# Nanobody design against a DUF982 domain-containing protein

The target is a DUF982 domain-containing protein from Fererhizobium litorale, and the sequence used may cover just one domain. The site is a helical surface where nonpolar side chains lie alongside acidic ones.

Target sequence: MVLKVWDSPVVFVDGKGIETITSTSSALRYLIENWAPDCGPLHLMAREVCMDVLEDLADREDARAAFVAAIEELGGTLMQ

Starting nanobody (VHH): EVQLVESGGGLVQAGGSLRLSCVASGISISSKILAWYRQPPGNERDWVATILKSFTIAADSVKGRFTVSRDNAKNTLYLQMNSLEPEDTATYYCWDDYNKIWGQGTLVTVSS

The predicted pose of the binder on its target:
Amino acid sequence: MVLKVWDSPVVFVDGKGIETITSTSSALRYLIENWAPDCGPLHLMAREVCMDVLEDLADREDARAAFVAAIEELGGTLMQ
Amino acid sequence: EVQLVESGGGLVQAGGSLRLSCVASGISISSKILAWYRQPPGNERDWVATILKSFTIAADSVKGRFTVSRDNAKNTLYLQMNSLEPEDTATYYCWDDYNKIWGQGTLVTVSS
């Protein structure tokens, strides 16, 4: 199994409560499940970066950075 | 202090090309999410394109015509605009997503 786990998780609040995403594959699943036609550019970028990471074409920590930006764009509240 | 300074705007004929620059200071752009937005006269600011490292995305209205890139040695973000149309007339802004900072903008006017 190829692990795409990030150095640190992303913890945030969405409409369902507290979410914890620890890996690129989990981030992609979240983005797909929470997609809507009016999603902004950072949601799109995060999906594309995540897909490239899962194909070993990009750095997993770049997917983390893109995911954080997408969560902020969607109105999620990041937790420390 | 983080600053973004756009340049390269001007008057260009429809079908022409123009390259915009955004020089950053106070940060390294190499790992940052940066974007171009534009504000047509009398309208709201619209997203144009975003870059993270070598990954780029662009709005459907400019895909195939506009290319975003960066030169890390010059700490500069570029927007290459080809096949310009009068609808591309706007003030173009550089955006730093991490610091939530806009540049001052550069005006592009596309004449028929």

All structures and binding effects described here are computed, not measured. Residues are numbered sequentially along each chain, not by an antibody scheme. Each design mutates one nanobody residue and is compared with the parent sequence, the best up to that point. The first parent is the starting nanobody, which has no reliable predicted position on the target.

## 1. Phe55Arg

Phe55, in CDR2, has no assignable contacts because the parent's placement is uncertain. Swapping its aromatic ring for a positively charged arginine ranks worse. The placement stays uncertain, so contacts cannot explain the drop, and the mutation is discarded.

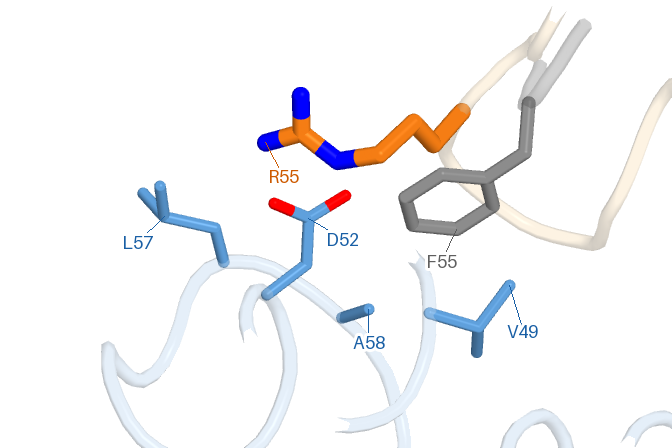
Phe55Arg near target Val49, Asp52, Leu57 and Ala58, with the old side chain in gray, the new one in orange and target residues in blue. Each close-up shows one of several predicted models, with close polar atoms joined by dashes; the text follows the consensus of the predictions, so the two can differ.

## 2. Leu52Tyr

Leu52 is also in CDR2 and likewise has no known partners. With tyrosine here, the design scores below the parent sequence. It still lacks a dependable binding mode, leaving the cause open, and leucine stays.

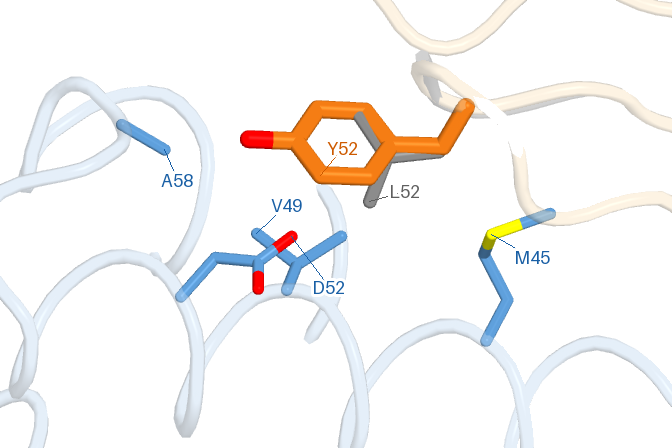
Leu52Tyr with target Met45, Val49, Asp52 and Ala58, the old binder overlaid on the new pose.

## 3. Asp97Thr

In CDR3, Asp97, whose contacts are equally undefined, becomes a neutral, branched threonine. The design underperforms in silico and is set aside. Neither version docks convincingly, so no structural reason can be given.

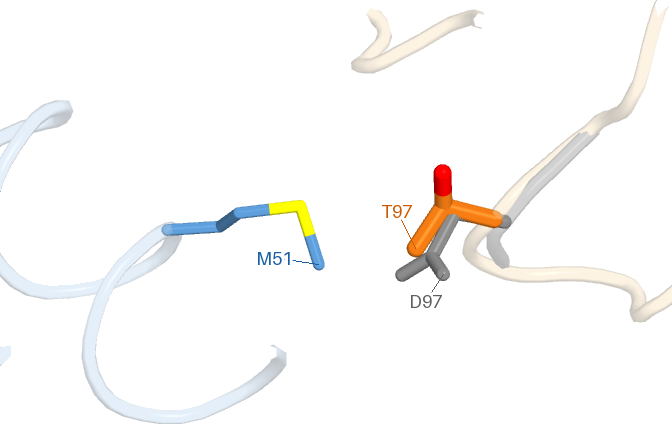
Asp97Thr with target Met51, the old binder overlaid on the new pose.

## 4. Leu52Phe

Leu52, still without defined contacts, is replaced by phenylalanine. This design ranks far better and becomes the parent sequence. The nanobody now adopts a credible pose, with Phe52 resting against target Met45, Asp62 and Ala66. A flat, nonpolar ring probably covers this patch more fully than leucine, without the hydroxyl that tyrosine must accommodate.

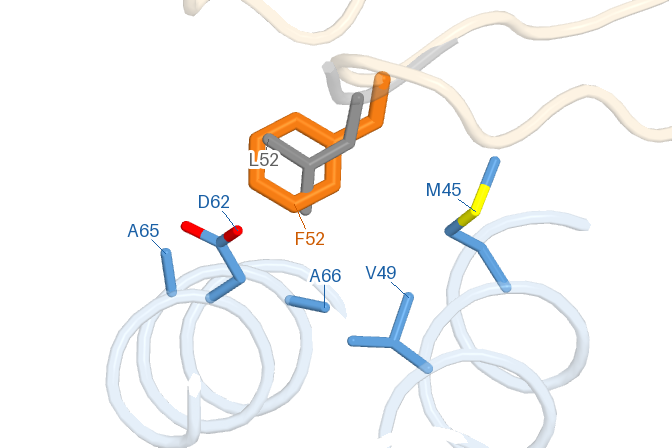
Leu52Phe with target Met45, Val49, Asp62, Ala65 and Ala66.

## 5. Phe55Met

In the new parent, Phe55 lies against target Met45, Val49, Asp52 and Ala58. Changing it to methionine has a negative predicted effect, so phenylalanine is retained. Met55 reaches target Met45, Glu48, Val49 and Asp52. The flexible chain may pack less well than a ring, and it offers the acidic residues no strong polar partner.

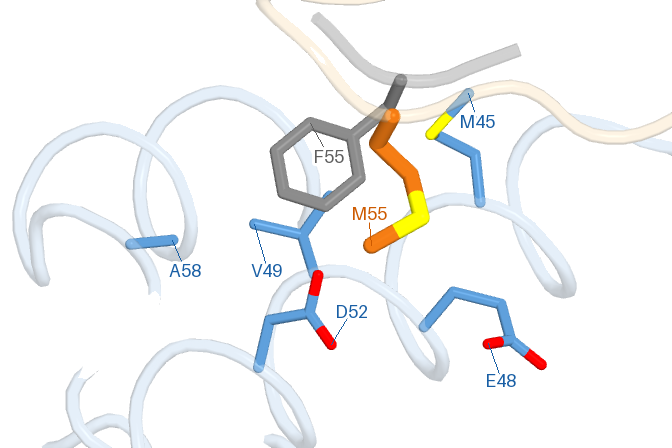
Phe55Met with target Met45, Glu48, Val49, Asp52 and Ala58.

## 6. Phe55Tyr

Tyrosine adds a hydroxyl to the Phe55 ring, which contacts target Met45, Val49, Asp52 and Ala58. The design scores level with the parent sequence, which stays in place. Tyr55 packs against target Met45, Glu48, Val49 and Asp52 and forms a hydrogen bond with Asp52. That bond may only repay the cost of taking the polar groups out of water.

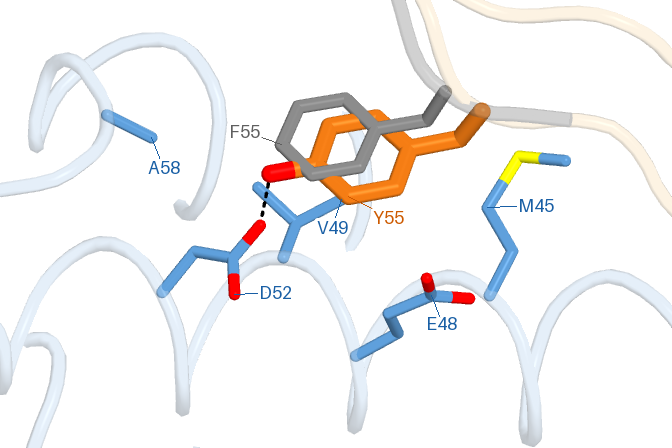
Phe55Tyr with target Met45, Glu48, Val49, Asp52 and Ala58.

## 7. Ile57Tyr

Ile57 of CDR2 sits on a nonpolar patch formed by target Pro41, Leu44 and Met45. Tyrosine at this position is predicted to destabilize the complex severely and is rejected. The nanobody loses its well-defined placement, perhaps because the longer, partly polar side chain does not fit where isoleucine does.

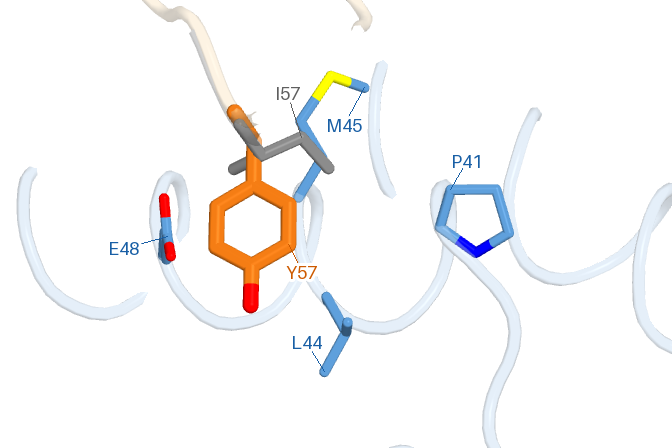
Ile57Tyr with target Pro41, Leu44, Met45 and Glu48.

## 8. Asp97Asn

Asp97 only grazes target Leu42 and Ala69, and asparagine keeps its shape while removing its charge. The design outperforms the parent in silico and is carried forward. Asn97 makes the same faint contacts, so these do not explain the gain. Losing a negative charge near an acidic target may help. It cannot be a sufficient rule, since neutral threonine ranked worse, albeit in a nanobody with no settled pose.

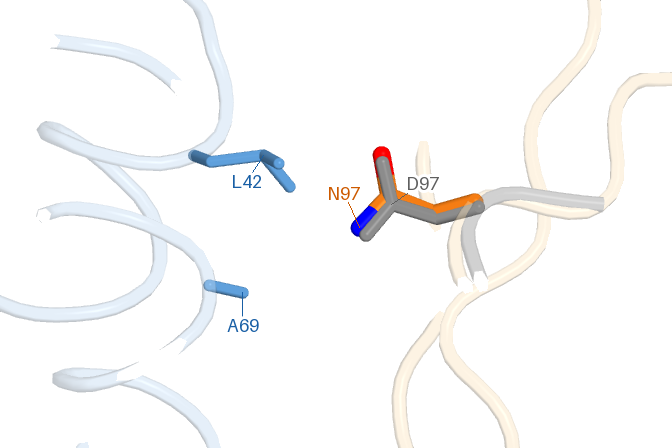
Asp97Asn with target Leu42 and Ala69.

## 9. Phe55Leu

Phe55, still against target Met45, Val49, Asp52 and Ala58, is changed to leucine. The result ranks worse and is not kept. Leu55 touches target Met45, Glu48 and Val49 but falls short of Asp52 and Ala58. Like methionine, it probably gives up the ring's packing without adding a compensating polar interaction.

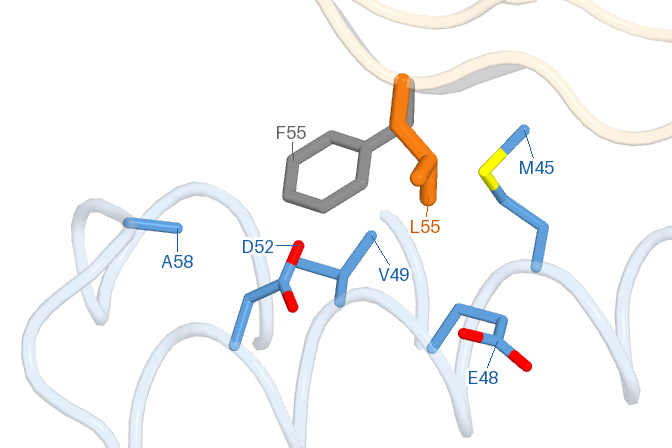
Phe55Leu with target Met45, Glu48, Val49, Asp52 and Ala58.

## 10. Thr50Arg

Thr50 is a small CDR2 residue in contact with target Met45. An arginine in its place scores far below the parent sequence, so threonine remains. The complex no longer has a trustworthy arrangement. A long, charged side chain likely crowds the nonpolar surface around target Met45.

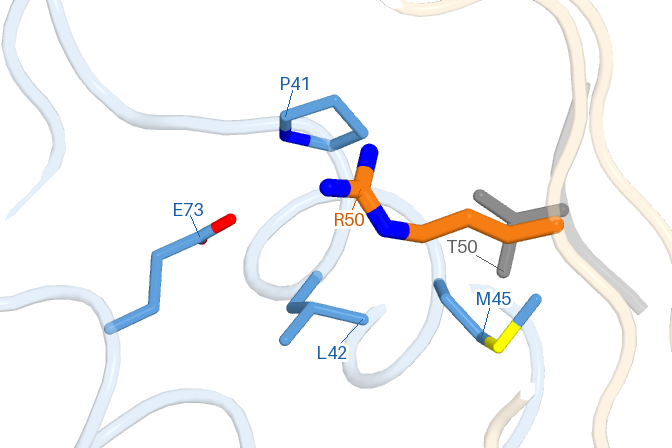
Thr50Arg with target Pro41, Leu42, Met45 and Glu73.

## 11. Phe52Leu

This mutation restores the original leucine in place of Phe52, which packs against target Met45, Asp62 and Ala66. The predicted effect is strongly negative, and the reversion is dropped. The binding mode becomes uncertain again even with Asn97 present, supporting the idea that the ring anchors the nanobody.

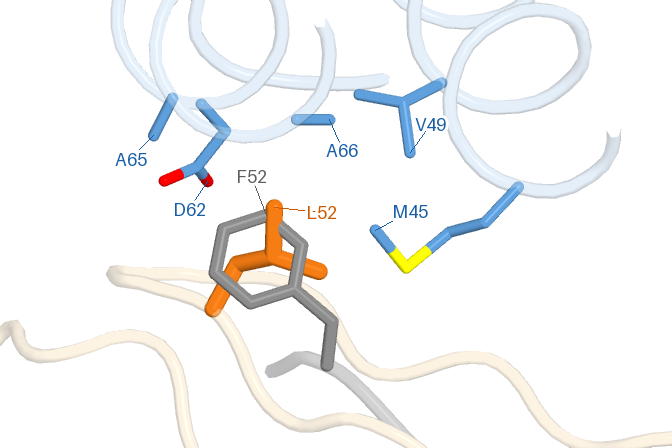
Phe52Leu with target Met45, Val49, Asp62, Ala65 and Ala66.

## 12. Phe55Arg

Arginine again replaces Phe55, now in a parent carrying Phe52 and Asn97, where the ring contacts target Met45, Val49, Asp52 and Ala58. The mutation is predicted to stabilize the complex and joins the parent sequence. Arg55 lies along target Met45, Glu48 and Val49 and forms salt bridges with Glu48 and Asp52. Its hydrocarbon stem suits the nonpolar residues, while its charged tip suits the acids. The same mutation ranked worse in design 1, which suggests it pays only once the rest of the interface holds it in position.

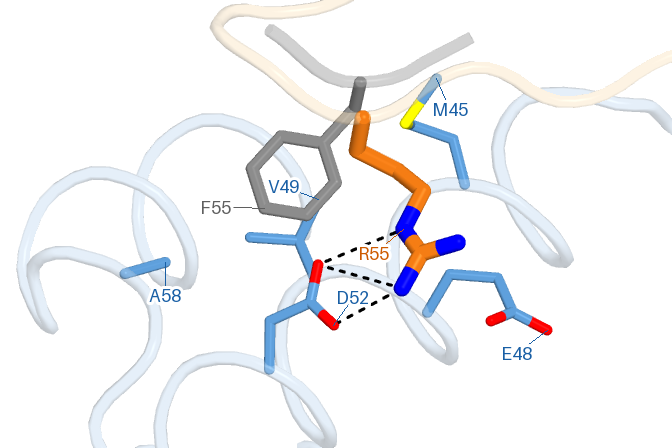
Phe55Arg with target Met45, Glu48, Val49, Asp52 and Ala58.

## 13. Arg55Tyr

Arg55, which packs on target Met45, Glu48 and Val49 and pairs with Glu48 and Asp52, becomes tyrosine. The design ranks far worse, and arginine stays. Tyr55 keeps the packing and hydrogen-bonds to target Asp52, but the salt bridges are gone, which is the likely cause. Elsewhere, nanobody Lys100 gains a salt bridge with target Glu72, and nanobody Ile33 loses contact with target Leu42.

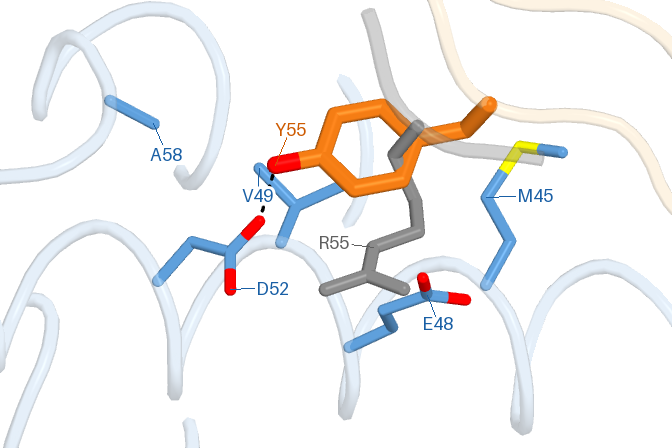
Arg55Tyr with target Met45, Glu48, Val49, Asp52 and Ala58.

## 14. Tyr98Ala

Tyr98 of CDR3 makes no consistent contact with the target. Trimming it to alanine leaves the ranking essentially unchanged, and the parent is retained. Ala98 makes no lasting contact either, so the ring appears to add little to this interface.

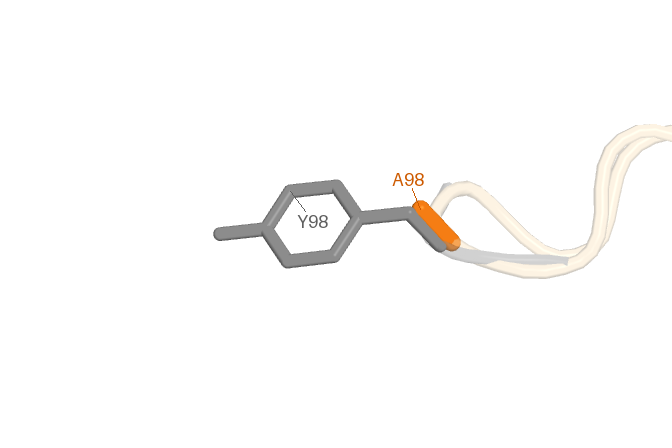
Tyr98Ala, with no target residue close enough to be drawn.

## 15. Phe52Tyr

Phe52 now touches target Met45, Asp62, Ala65 and Ala66, and the mutation adds a hydroxyl to its ring. The design underperforms by a wide margin in silico and is discarded. Tyr52 contacts target Met45, Val49, Asp62 and Ala66, loses Ala65 and shows no hydrogen bond to the target. The hydroxyl probably shifts the ring and sits unsatisfied in a largely nonpolar patch.

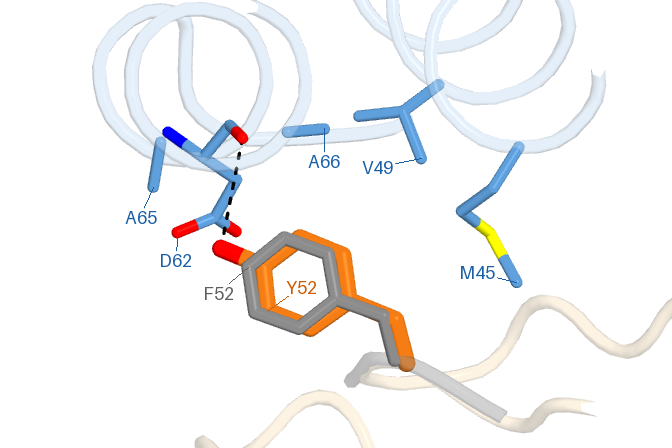
Phe52Tyr with target Met45, Val49, Asp62, Ala65 and Ala66.

## 16. Ser31Asn

Ser31, a CDR1 residue with no persistent target contact, is changed to asparagine. The predicted effect is neutral, so serine is kept. Asn31 also stays clear of the target. A salt bridge appears between nanobody Lys100 and target Glu72, evidently without net benefit.

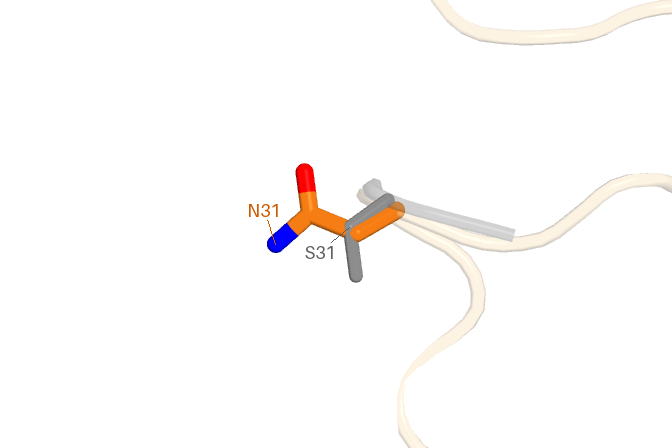
Ser31Asn, with no target residue close enough to be drawn.

## 17. Ser28Asn

Ser28 in CDR1 also has no regular partner on the target. With asparagine here, the design ranks about the same and is not adopted. Asn28 gains no contact, as expected of a position outside the interface.

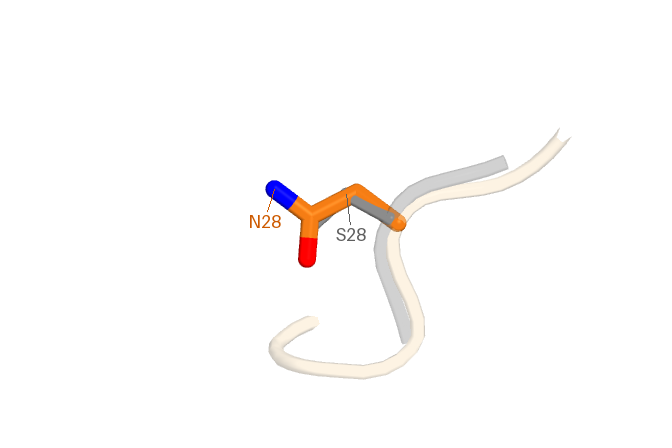
Ser28Asn, with no target residue close enough to be drawn.

## 18. Ser30Glu

Glutamate puts a negative charge at Ser30, another CDR1 position without stable target contacts. The design scores on a par with the parent sequence, which is retained. Glu30 stays off the target, probably too far from its acids to be repelled. Nanobody Ile33 loses its contact with target Leu42 at no evident cost.

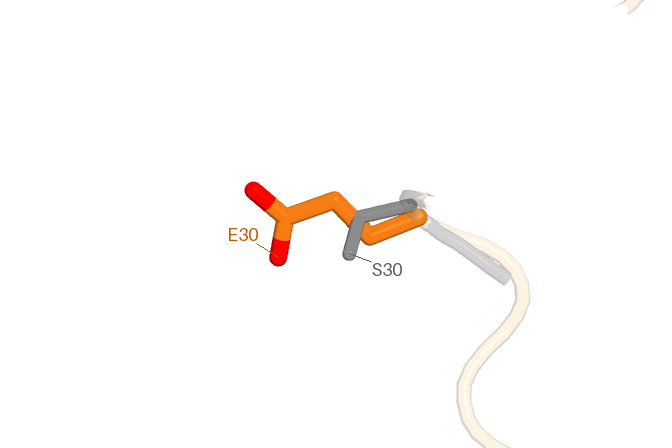
Ser30Glu, with no target residue close enough to be drawn.

## 19. Ile51Leu

Ile51 of CDR2 just brushes target Met45 and is exchanged for its isomer, leucine. In silico the two perform alike, and isoleucine stays. Leu51 makes the same marginal contact, so the branching of this side chain seems to matter little.

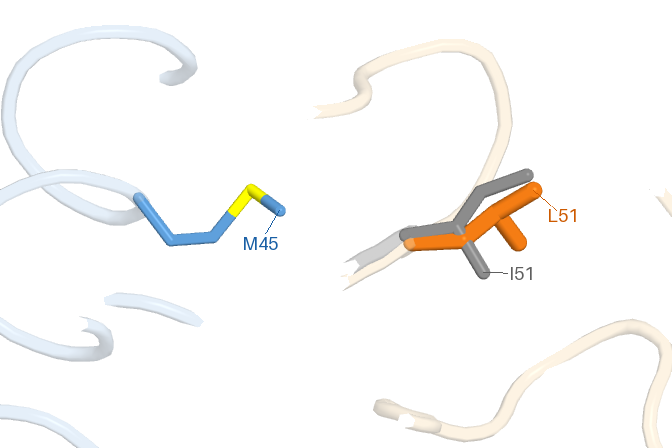
Ile51Leu with target Met45.

## The resulting design

The best design carries Leu52Phe, Phe55Arg and Asp97Asn. It ranks far better than the starting nanobody, and its interface is predicted with confidence.

Final sequence: EVQLVESGGGLVQAGGSLRLSCVASGISISSKILAWYRQPPGNERDWVATIFKSRTIAADSVKGRFTVSRDNAKNTLYLQMNSLEPEDTATYYCWDNYNKIWGQGTLVTVSS

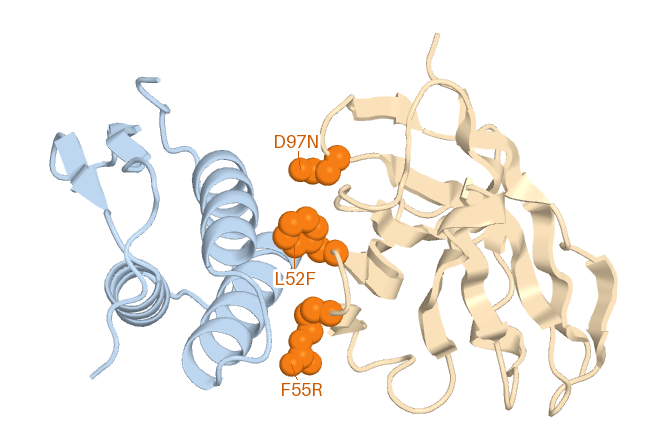
The whole final complex, with the target in pale blue, the nanobody in pale orange and side chains that differ from the start as orange spheres.

## What this target wants from a binder

The predictions favor a CDR2 that surrounds target Met45 with close packing and meets the nearby acids with positive charge. Nanobody position 52 does best with phenylalanine, lying on target Met45, Asp62, Ala65 and Ala66. With that anchor in place, position 55 does best with arginine, which packs on target Met45 and Val49 and pairs with Glu48 and Asp52. Nanobody Thr50 on target Met45, and Ile57 on target Pro41, Leu44 and Met45, appear to need compact, uncharged side chains. Position 97 prefers asparagine to aspartate, for reasons the contacts leave unclear.

The modelled interface also includes a salt bridge from nanobody Lys53 to target Asp62, framework Trp47 on target Pro41, and CDR1 Ile33 on target Leu42, though none of these is mutated directly.

The predictions argue against leucine or tyrosine at nanobody position 52, arginine at 50 and tyrosine at 57. At 55, every uncharged option tried falls short of arginine in the anchored nanobody, and methionine and leucine also trail phenylalanine. The mutations tried at 28, 30, 31, 51 and 98 are tolerated but bring no predicted gain.